Engineer: The target is TsaE, a tRNA threonylcarbamoyladenosine biosynthesis protein from an unclassified Bacteroidota: MISFKVKSLEELNEAAAWVLQNIGNNKIVAFYTEMGAGKTTLIKEICKQLNCMSNVTSPTYTIVNEYNTFENNSIFHFDFYRLSSTKEIIDIGFEEYINSENYCFIEWPELAEALLPINCQKINIKVDEKQNRLLTLYV

The starting design is a 66-residue minibinder: MSPRARALRARLERFARFVEEQMAETLARYEANGGVYPWDPDDPDGRRLRILRAIYEETERDIAAL

Folding the sequences together gives this model.
Amino acid sequence: MISFKVKSLEELNEAAAWVLQNIGNNKIVAFYTEMGAGKTTLIKEICKQLNCMSNVTSPTYTIVNEYNTFENNSIFHFDFYRLSSTKEIIDIGFEEYINSENYCFIEWPELAEALLPINCQKINIKVDEKQNRLLTLYV
Amino acid sequence: MSPRARALRARLERFARFVEEQMAETLARYEANGGVYPWDPDDPDGRRLRILRAIYEETERDIAAL
């Protein structure tokens, strides 16, 4: 595993670049954090660096948002916080997104852990007592 | 079968195939690490296999009920 330290949320552009460099071709990325650690802000910056044209917000109630990029690619952004059953995963067609070869960014992945691809990239964000963030990418 | 029921069946069948693929990949890793059947619930991949099997069986029951 590899790590990147962020001293303020203003440094998230460097963190986003670091994530994109180190995930390589693995476009399925799951974010393991506590509420308020900055995962949506990081996802927003990653999407910006992928030329996203859409406003990035957490899809807590819609479960999935689709964003378009300048190059006519899609980015899929999931939030499983309110997930209650596999029926909701079936209803949104989760497998189609996973198999689409587009970026999939997943908040609160714990509730669908078994359904994540075995090679899914996993990022942890830990906040210390000085409000620094440590991003850890598990390989 | 109605068009709506046919569409739902197709969705459930695609999802079942996806789950089956996840099981196959997980099983390969589990066995590569010395895992054997019955799947060990204290091993992360053994636990994952048990969960995926339950999801697969539920999905197959839903298909059969159409």
């Amino acid at each position: 595993m590899i790590s990147f330290k962020v001293k303020s949320l203003e440094e998230l552009n460097e963190a986003a670049a670091w994530v994109l460099q180190n995930i390589g071709n693995n476009k399925i990325v799951a974010f393991y954090t506590e509420m308020g650690a900055g995962k949506t802000t990081l996802i927003k910056e990653i999407c910006k660096q992928l030329n996203c044209m859409s406003n990035v917000t957490s899809p807590t109630y819609t479960i999935v948002n689709e964003y378009n990029t300048f190059e006519n690619n899609s980015i899929f952004h999931f939030d499983f916080y309110r997930l209650s059953s596999t029926k909701e995963i079936i209803d949104i067609g989760f497998e189609e997104y996973i198999n689409s070869e587009n970026y999939c960014f997943i908040e609160w992945p714990e509730l669908a852990e078994a359904l994540l691809p075995i090679n899914c990239q996993k990022i942890n964000i830990k906040v210390d007592e000085k409000q620094n963030r440590l991003l850890t990418l598990y390989v | 079968m109605s068009p709506r029921a046919r569409a739902l069946r197709a969705r459930l069948e695609r999802f079942a195939r996806f789950v089956e693929e996840q099981m196959a990949e997980t099983l390969a890793r589990y066995e590569a690490n010395g895992g054997v059947y019955p799947w060990d619930p204290d091993d992360p991949d053994g636990r994952r296999l048990r969960i995926l099997r339950a999801i697969y069986e539920e999905t197959e029951r839903d298909i059969a009920a159409l």

Where do they meet?

Analyst: Two binder helices cover a patch where the target's nonpolar Ile90, Ile98, Ala114, Leu115 and Ile118 mix with charged Lys87, Glu95 and Glu96. Every structure and outcome here is a computer prediction, with no binding measurements behind it.

Engineer: Is the binder swap Phe18→Tyr expected to enhance or reduce affinity?

Analyst: It is expected to enhance it. Phe18, in the first helix, rests against the target's Glu95, Ile98 and Leu115. Tyrosine keeps the Glu95 contact and adds a hydrogen bond to the Leu115 backbone, while binder Gln22 gains one to the Ile118 backbone. The hydroxyl probably pays off because a polar partner is within the ring's reach. This becomes the template, the best design so far, on which the next step builds.

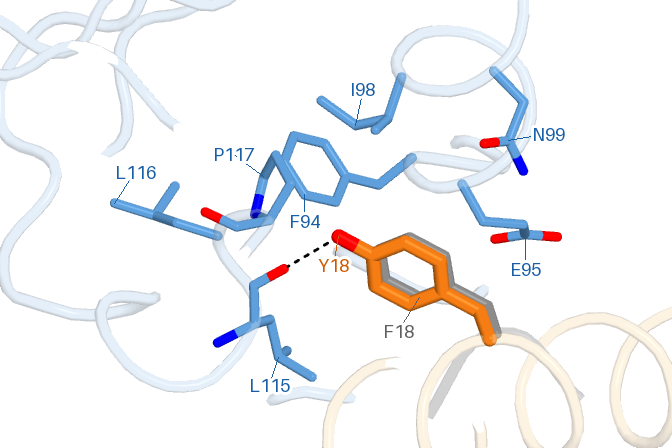
Phe18→Tyr near target Glu95, Ile98 and Leu115, with the old side chain gray, the new one orange and target residues blue. Dashes in these pictures mark polar contacts in a single prediction; only those that persist from model to model count as bonds in the text.

Engineer: If the template acquires Arg9→Leu + Glu13→Gln, which way does binding move?

Analyst: Probably nowhere; the prediction stays flat. Neither first-helix position holds a steady contact with the target before or after, which may be why removing both charges matters so little. The template is unchanged.

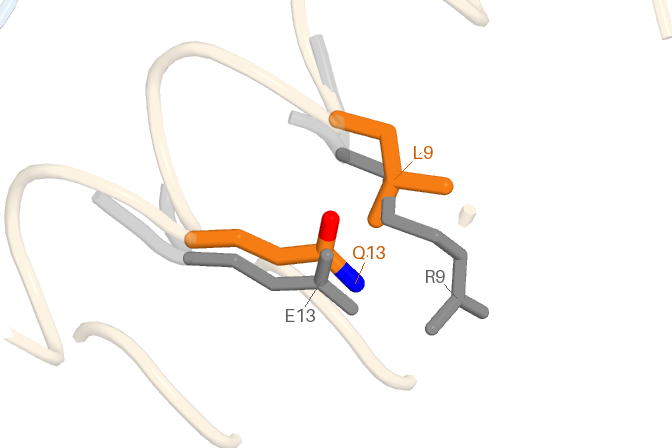
Arg9→Leu + Glu13→Gln, with no target residue near enough to draw.

Engineer: Is predicted binding stronger or weaker with Ile51→Val?

Analyst: Neither; about equal. This second-helix residue touches the target's Ala114, and valine, one carbon smaller, still reaches it. The extra carbon seems dispensable, but the template keeps isoleucine.

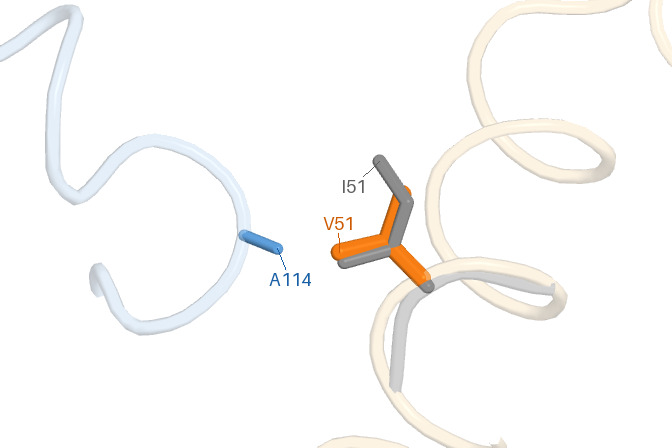
Ile51→Val beside target Ala114.

Engineer: Would Phe15→Tyr + Gln22→Tyr help or hurt the interaction?

Analyst: Hurt, and badly, in the prediction. In the template's first helix, Phe15 lies against the target's Ile90 and Leu115, and Gln22 bonds to the Ile118 backbone. The variant cannot be placed reliably, so its contacts are unknown. A hydroxyl might be unwelcome among nonpolar neighbours, or a ring might not fit at 22; this step cannot separate the two. Both swaps are dropped.

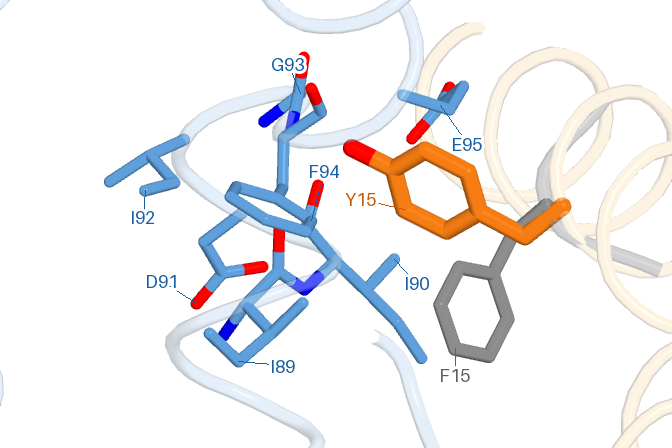
Phe15→Tyr, overlaid on the earlier design's pose, near target Ile89, Ile90, Phe94 and Glu95.

Engineer: Say we put Phe15→Ile into the binder. Gain, loss or no real change?

Analyst: A large predicted loss. Isoleucine keeps the target's Ile90 but loses Leu115, and binder Ile55 loses Leu115 too. A new hydrogen bond from binder Arg11 to the Ile90 backbone does not compensate. Being nonpolar is apparently not enough: it seems to take the phenyl ring to span both target residues. Phe15 stays.

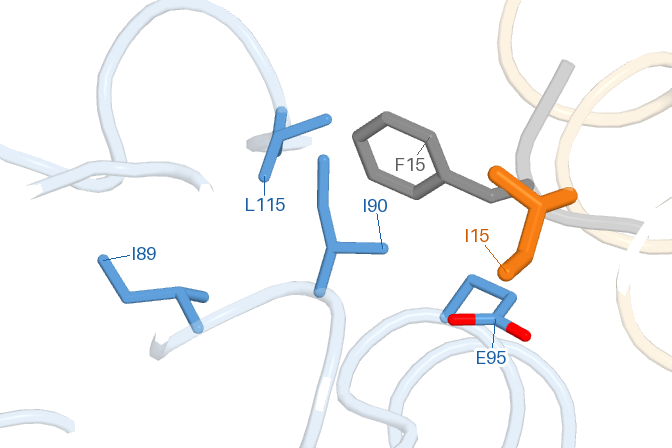
Phe15→Ile among target Ile89, Ile90, Glu95 and Leu115.

Engineer: Should we expect Gln22→Asp to raise or lower affinity?

Analyst: It is expected to lower it sharply. Glutamine hydrogen-bonds to the target's Ile118 backbone, whereas the aspartate variant finds no trustworthy placement. Aspartate is shorter and negatively charged, so it plausibly falls short or is repelled by backbone carbonyl oxygens. It is not kept.

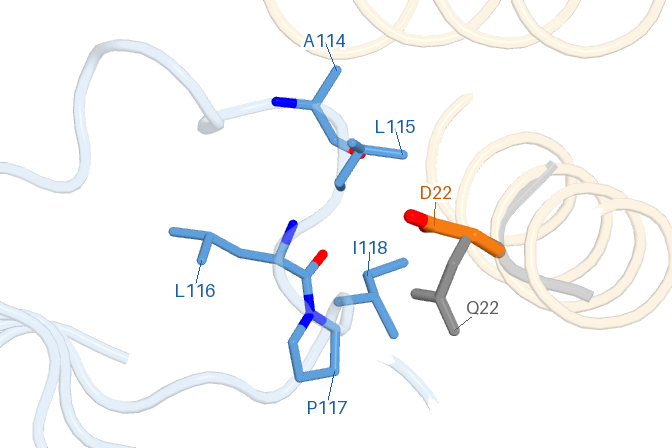
Gln22→Asp, overlaid on the earlier design's pose, beside target Leu115, Pro117 and Ile118.

Engineer: Suppose the template takes on Gln22→Arg + Glu31→Arg. Does binding go up or down?

Analyst: Up, the prediction says. Arg22 trades glutamine's hydrogen bond for contact with the target's Leu115, and binder Glu25 now bonds to the Ile118 backbone. Position 31, also in the first helix, has no lasting target contact either way. Arginine's long, flexible chain may suit 22, though the added positive charge could also favor this acidic area, so neither swap alone gets the credit. Both join the template.

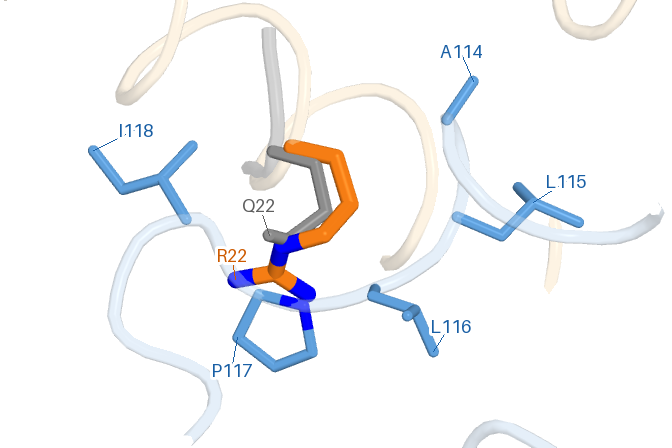
Gln22→Arg beside target Leu115, Pro117 and Ile118.

Engineer: Stronger or weaker for Arg14→Tyr?

Analyst: Weaker, as modelled. Arg14, in the first helix, touches the target's Glu95 and forms a salt bridge with Glu96. Tyrosine touches both and hydrogen-bonds to target Asn99, which binder Tyr18 now meets too. But the salt bridge is gone, binder Arg11 and Leu12 lose Ile90, and binder Ile55 loses Thr86. The new contacts seem a poor exchange for the charge pair and that packing, so Arg14 stays.

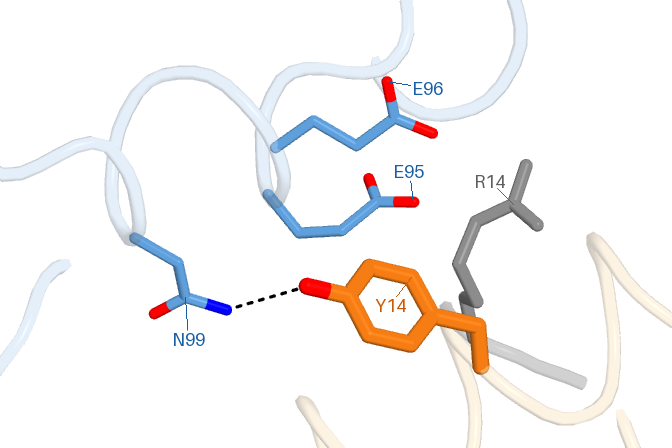
Arg14→Tyr near target Glu95, Glu96 and Asn99.

Engineer: Does Arg48→Ile help or hurt?

Analyst: It is predicted to hurt. From the second helix, Arg48 hydrogen-bonds to the backbone of the target's Glu113, Ala114 and Leu116, where a helix gives way to a loop. Carbonyls at a helix end are good partners for arginine's guanidinium group. Isoleucine still touches Ala114 but cannot make those bonds, the likely cost, even though binder Arg11 gains a salt bridge with target Asp91. The swap is discarded.

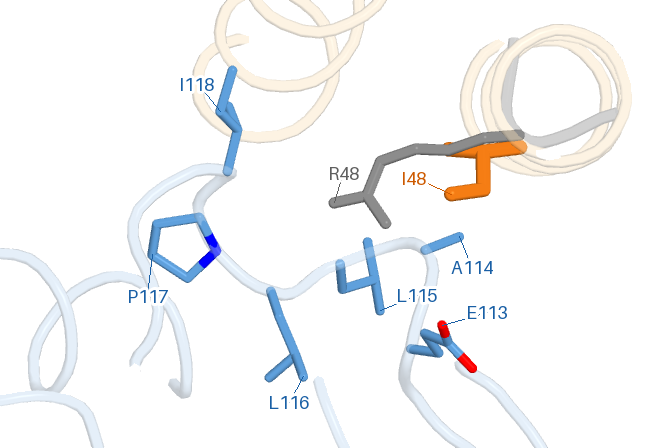
Arg48→Ile beside target Glu113, Ala114 and Leu116.

Engineer: Say we introduce Leu12→Phe. Is that a gain, a loss or no real change?

Analyst: No real change is predicted. Both side chains lean on the target's Ile90 from the first helix. The ring finds no new partner, so its bulk appears tolerated but unrewarded. Leucine remains.

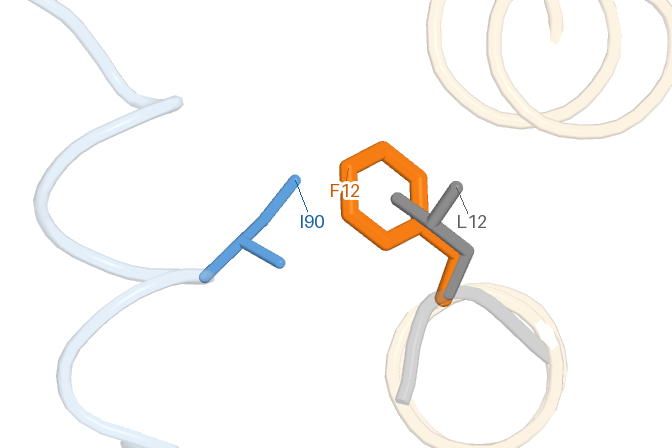
Leu12→Phe next to target Ile90.

Engineer: Is Arg47→His + Ile51→Val expected to enhance or reduce affinity?

Analyst: It is expected to do neither. In the second helix, position 47 has no stable target contact as either residue, and valine again preserves the contact with target Ala114. That agrees with the valine swap alone, and the template stands.

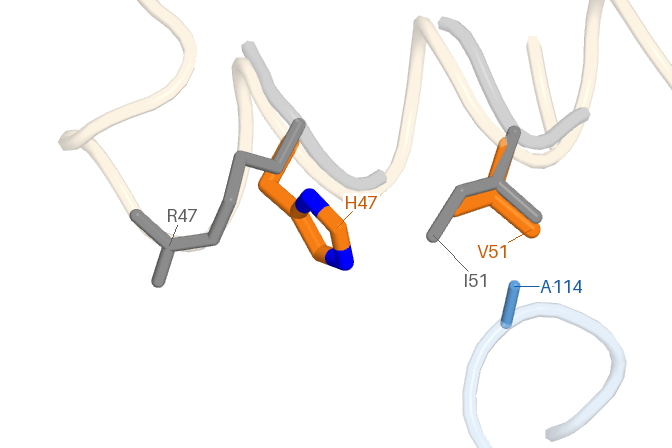
Arg47→His + Ile51→Val, with target Ala114.

Engineer: If the template picks up Arg22→Phe, where does binding go?

Analyst: Steeply downward, by prediction. Arginine lies against the target's Leu115, which might suggest that a nonpolar ring would serve, yet the variant has no dependable binding arrangement. Given the aspartate and tyrosine variants too, I infer that 22 prefers a long, flexible chain with a hydrogen-bond donor at its tip. Arg22 stays.

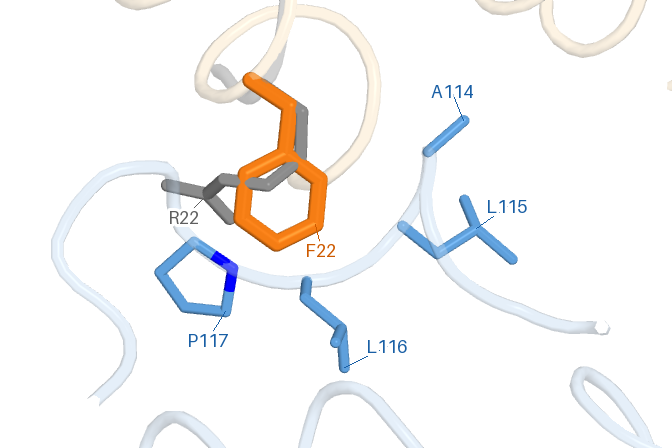
Arg22→Phe, overlaid on the earlier design's pose, near target Ala114, Leu115, Leu116 and Pro117.

Engineer: Which word fits Glu21→Ala + Val36→Thr, stronger or weaker?

Analyst: Neither; computed binding is about equal. Position 21 is in the first helix and 36 in a loop, and neither engages the target consistently, before or after. These swaps are left out.

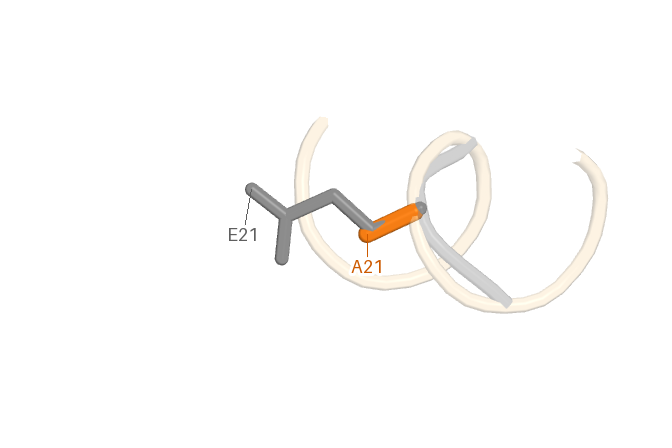
Glu21→Ala, with no target residue close enough to show.

Engineer: Would Arg48→Tyr help or hurt?

Analyst: Hurt, by a large predicted margin. Tyrosine touches the target's Glu113 and Ala114 and hydrogen-bonds to Glu113, but arginine's bonds to the backbone there and at Leu116 disappear. A lone hydroxyl apparently cannot replace the guanidinium group. The contacts don't explain why this fares even worse than isoleucine. Arg48 is retained.

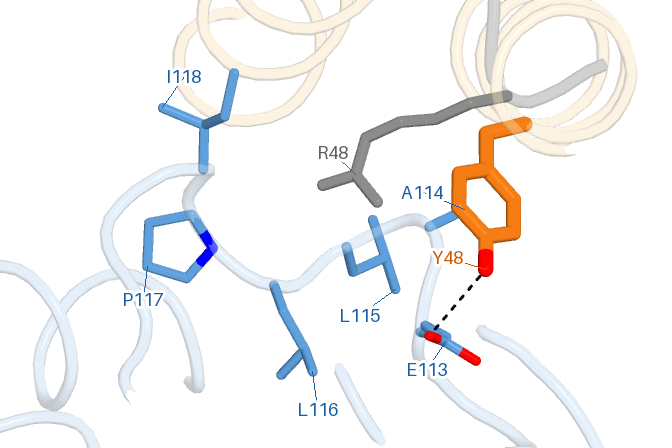
Arg48→Tyr beside target Glu113, Ala114 and Leu116.

Engineer: Say we build in Leu12→Met + Asp62→Ile. Gain, loss or no real change?

Analyst: A predicted loss. Methionine keeps the contact with target Ile90, but binder Arg11 loses its own. In the second helix, Asp62 only grazes target Lys87, and isoleucine makes no steady contact. Looser packing around Ile90 or the missing negative charge near Lys87 could be responsible; the pair leaves that open. Neither is kept.

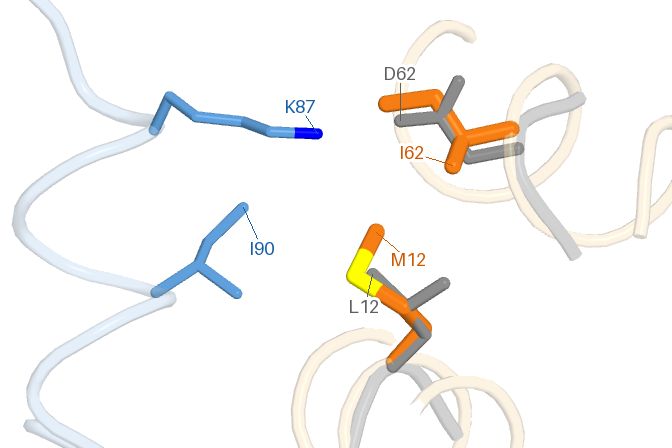
Leu12→Met + Asp62→Ile, with target Lys87 and Ile90.

Engineer: Should Arg53→Gln + Glu57→Asp enhance or reduce affinity?

Analyst: Neither is expected. Both second-helix positions lack a persistent target contact with the old or new side chains, so the interface probably hardly registers them. The template holds.

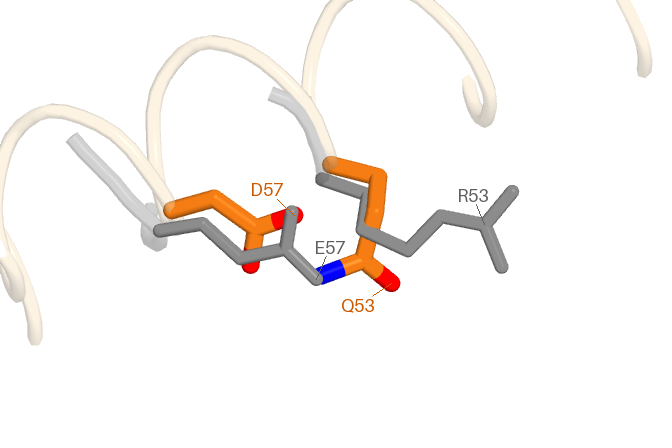
Arg53→Gln + Glu57→Asp, with no target residue near enough to appear.

Engineer: Which design comes out best overall?

Analyst: The one carrying Phe18→Tyr + Gln22→Arg + Glu31→Arg. It is predicted to bind far better than the start, with a confidently modelled interface: MSPRARALRARLERFARYVEERMAETLARYRANGGVYPWDPDDPDGRRLRILRAIYEETERDIAAL

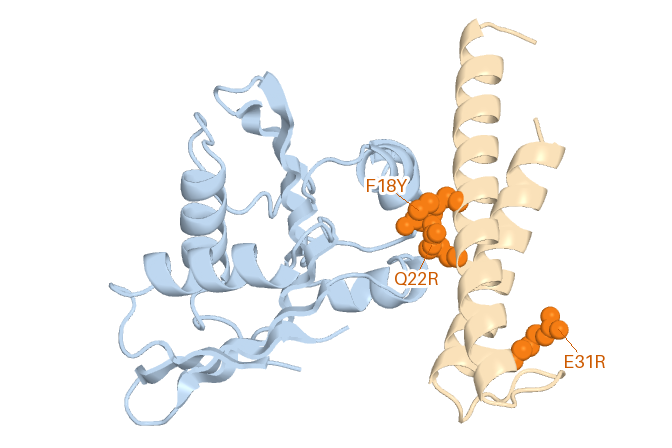
The final complex, target pale blue and binder pale orange, with side chains that differ from the start as orange spheres.

Engineer: So what does this target want from a binder?

Analyst: The predictions favor a nonpolar centre with well-placed polar groups around it. Binder Phe15 spans the target's Ile90 and Leu115, supported by Leu12 and Ile55, while Ile51 and Leu52 cover target Ala114. Binder positions 12 and 51 allow some change in nonpolar size.

Around that centre, they favor binder side chains that bond to the target's backbone: Tyr18 to Leu115, Glu25 to Ile118, and Arg48 to Glu113, Ala114 and Leu116. They also favor a positive charge at binder position 14, facing target Glu96, and a long, flexible, polar residue such as arginine at 22.

They argue against trading the ring at 15 for isoleucine, putting aspartate or an aromatic ring at 22, or giving up the arginines at 14 and 48. Swaps confined to positions away from the target leave predicted binding about where it is.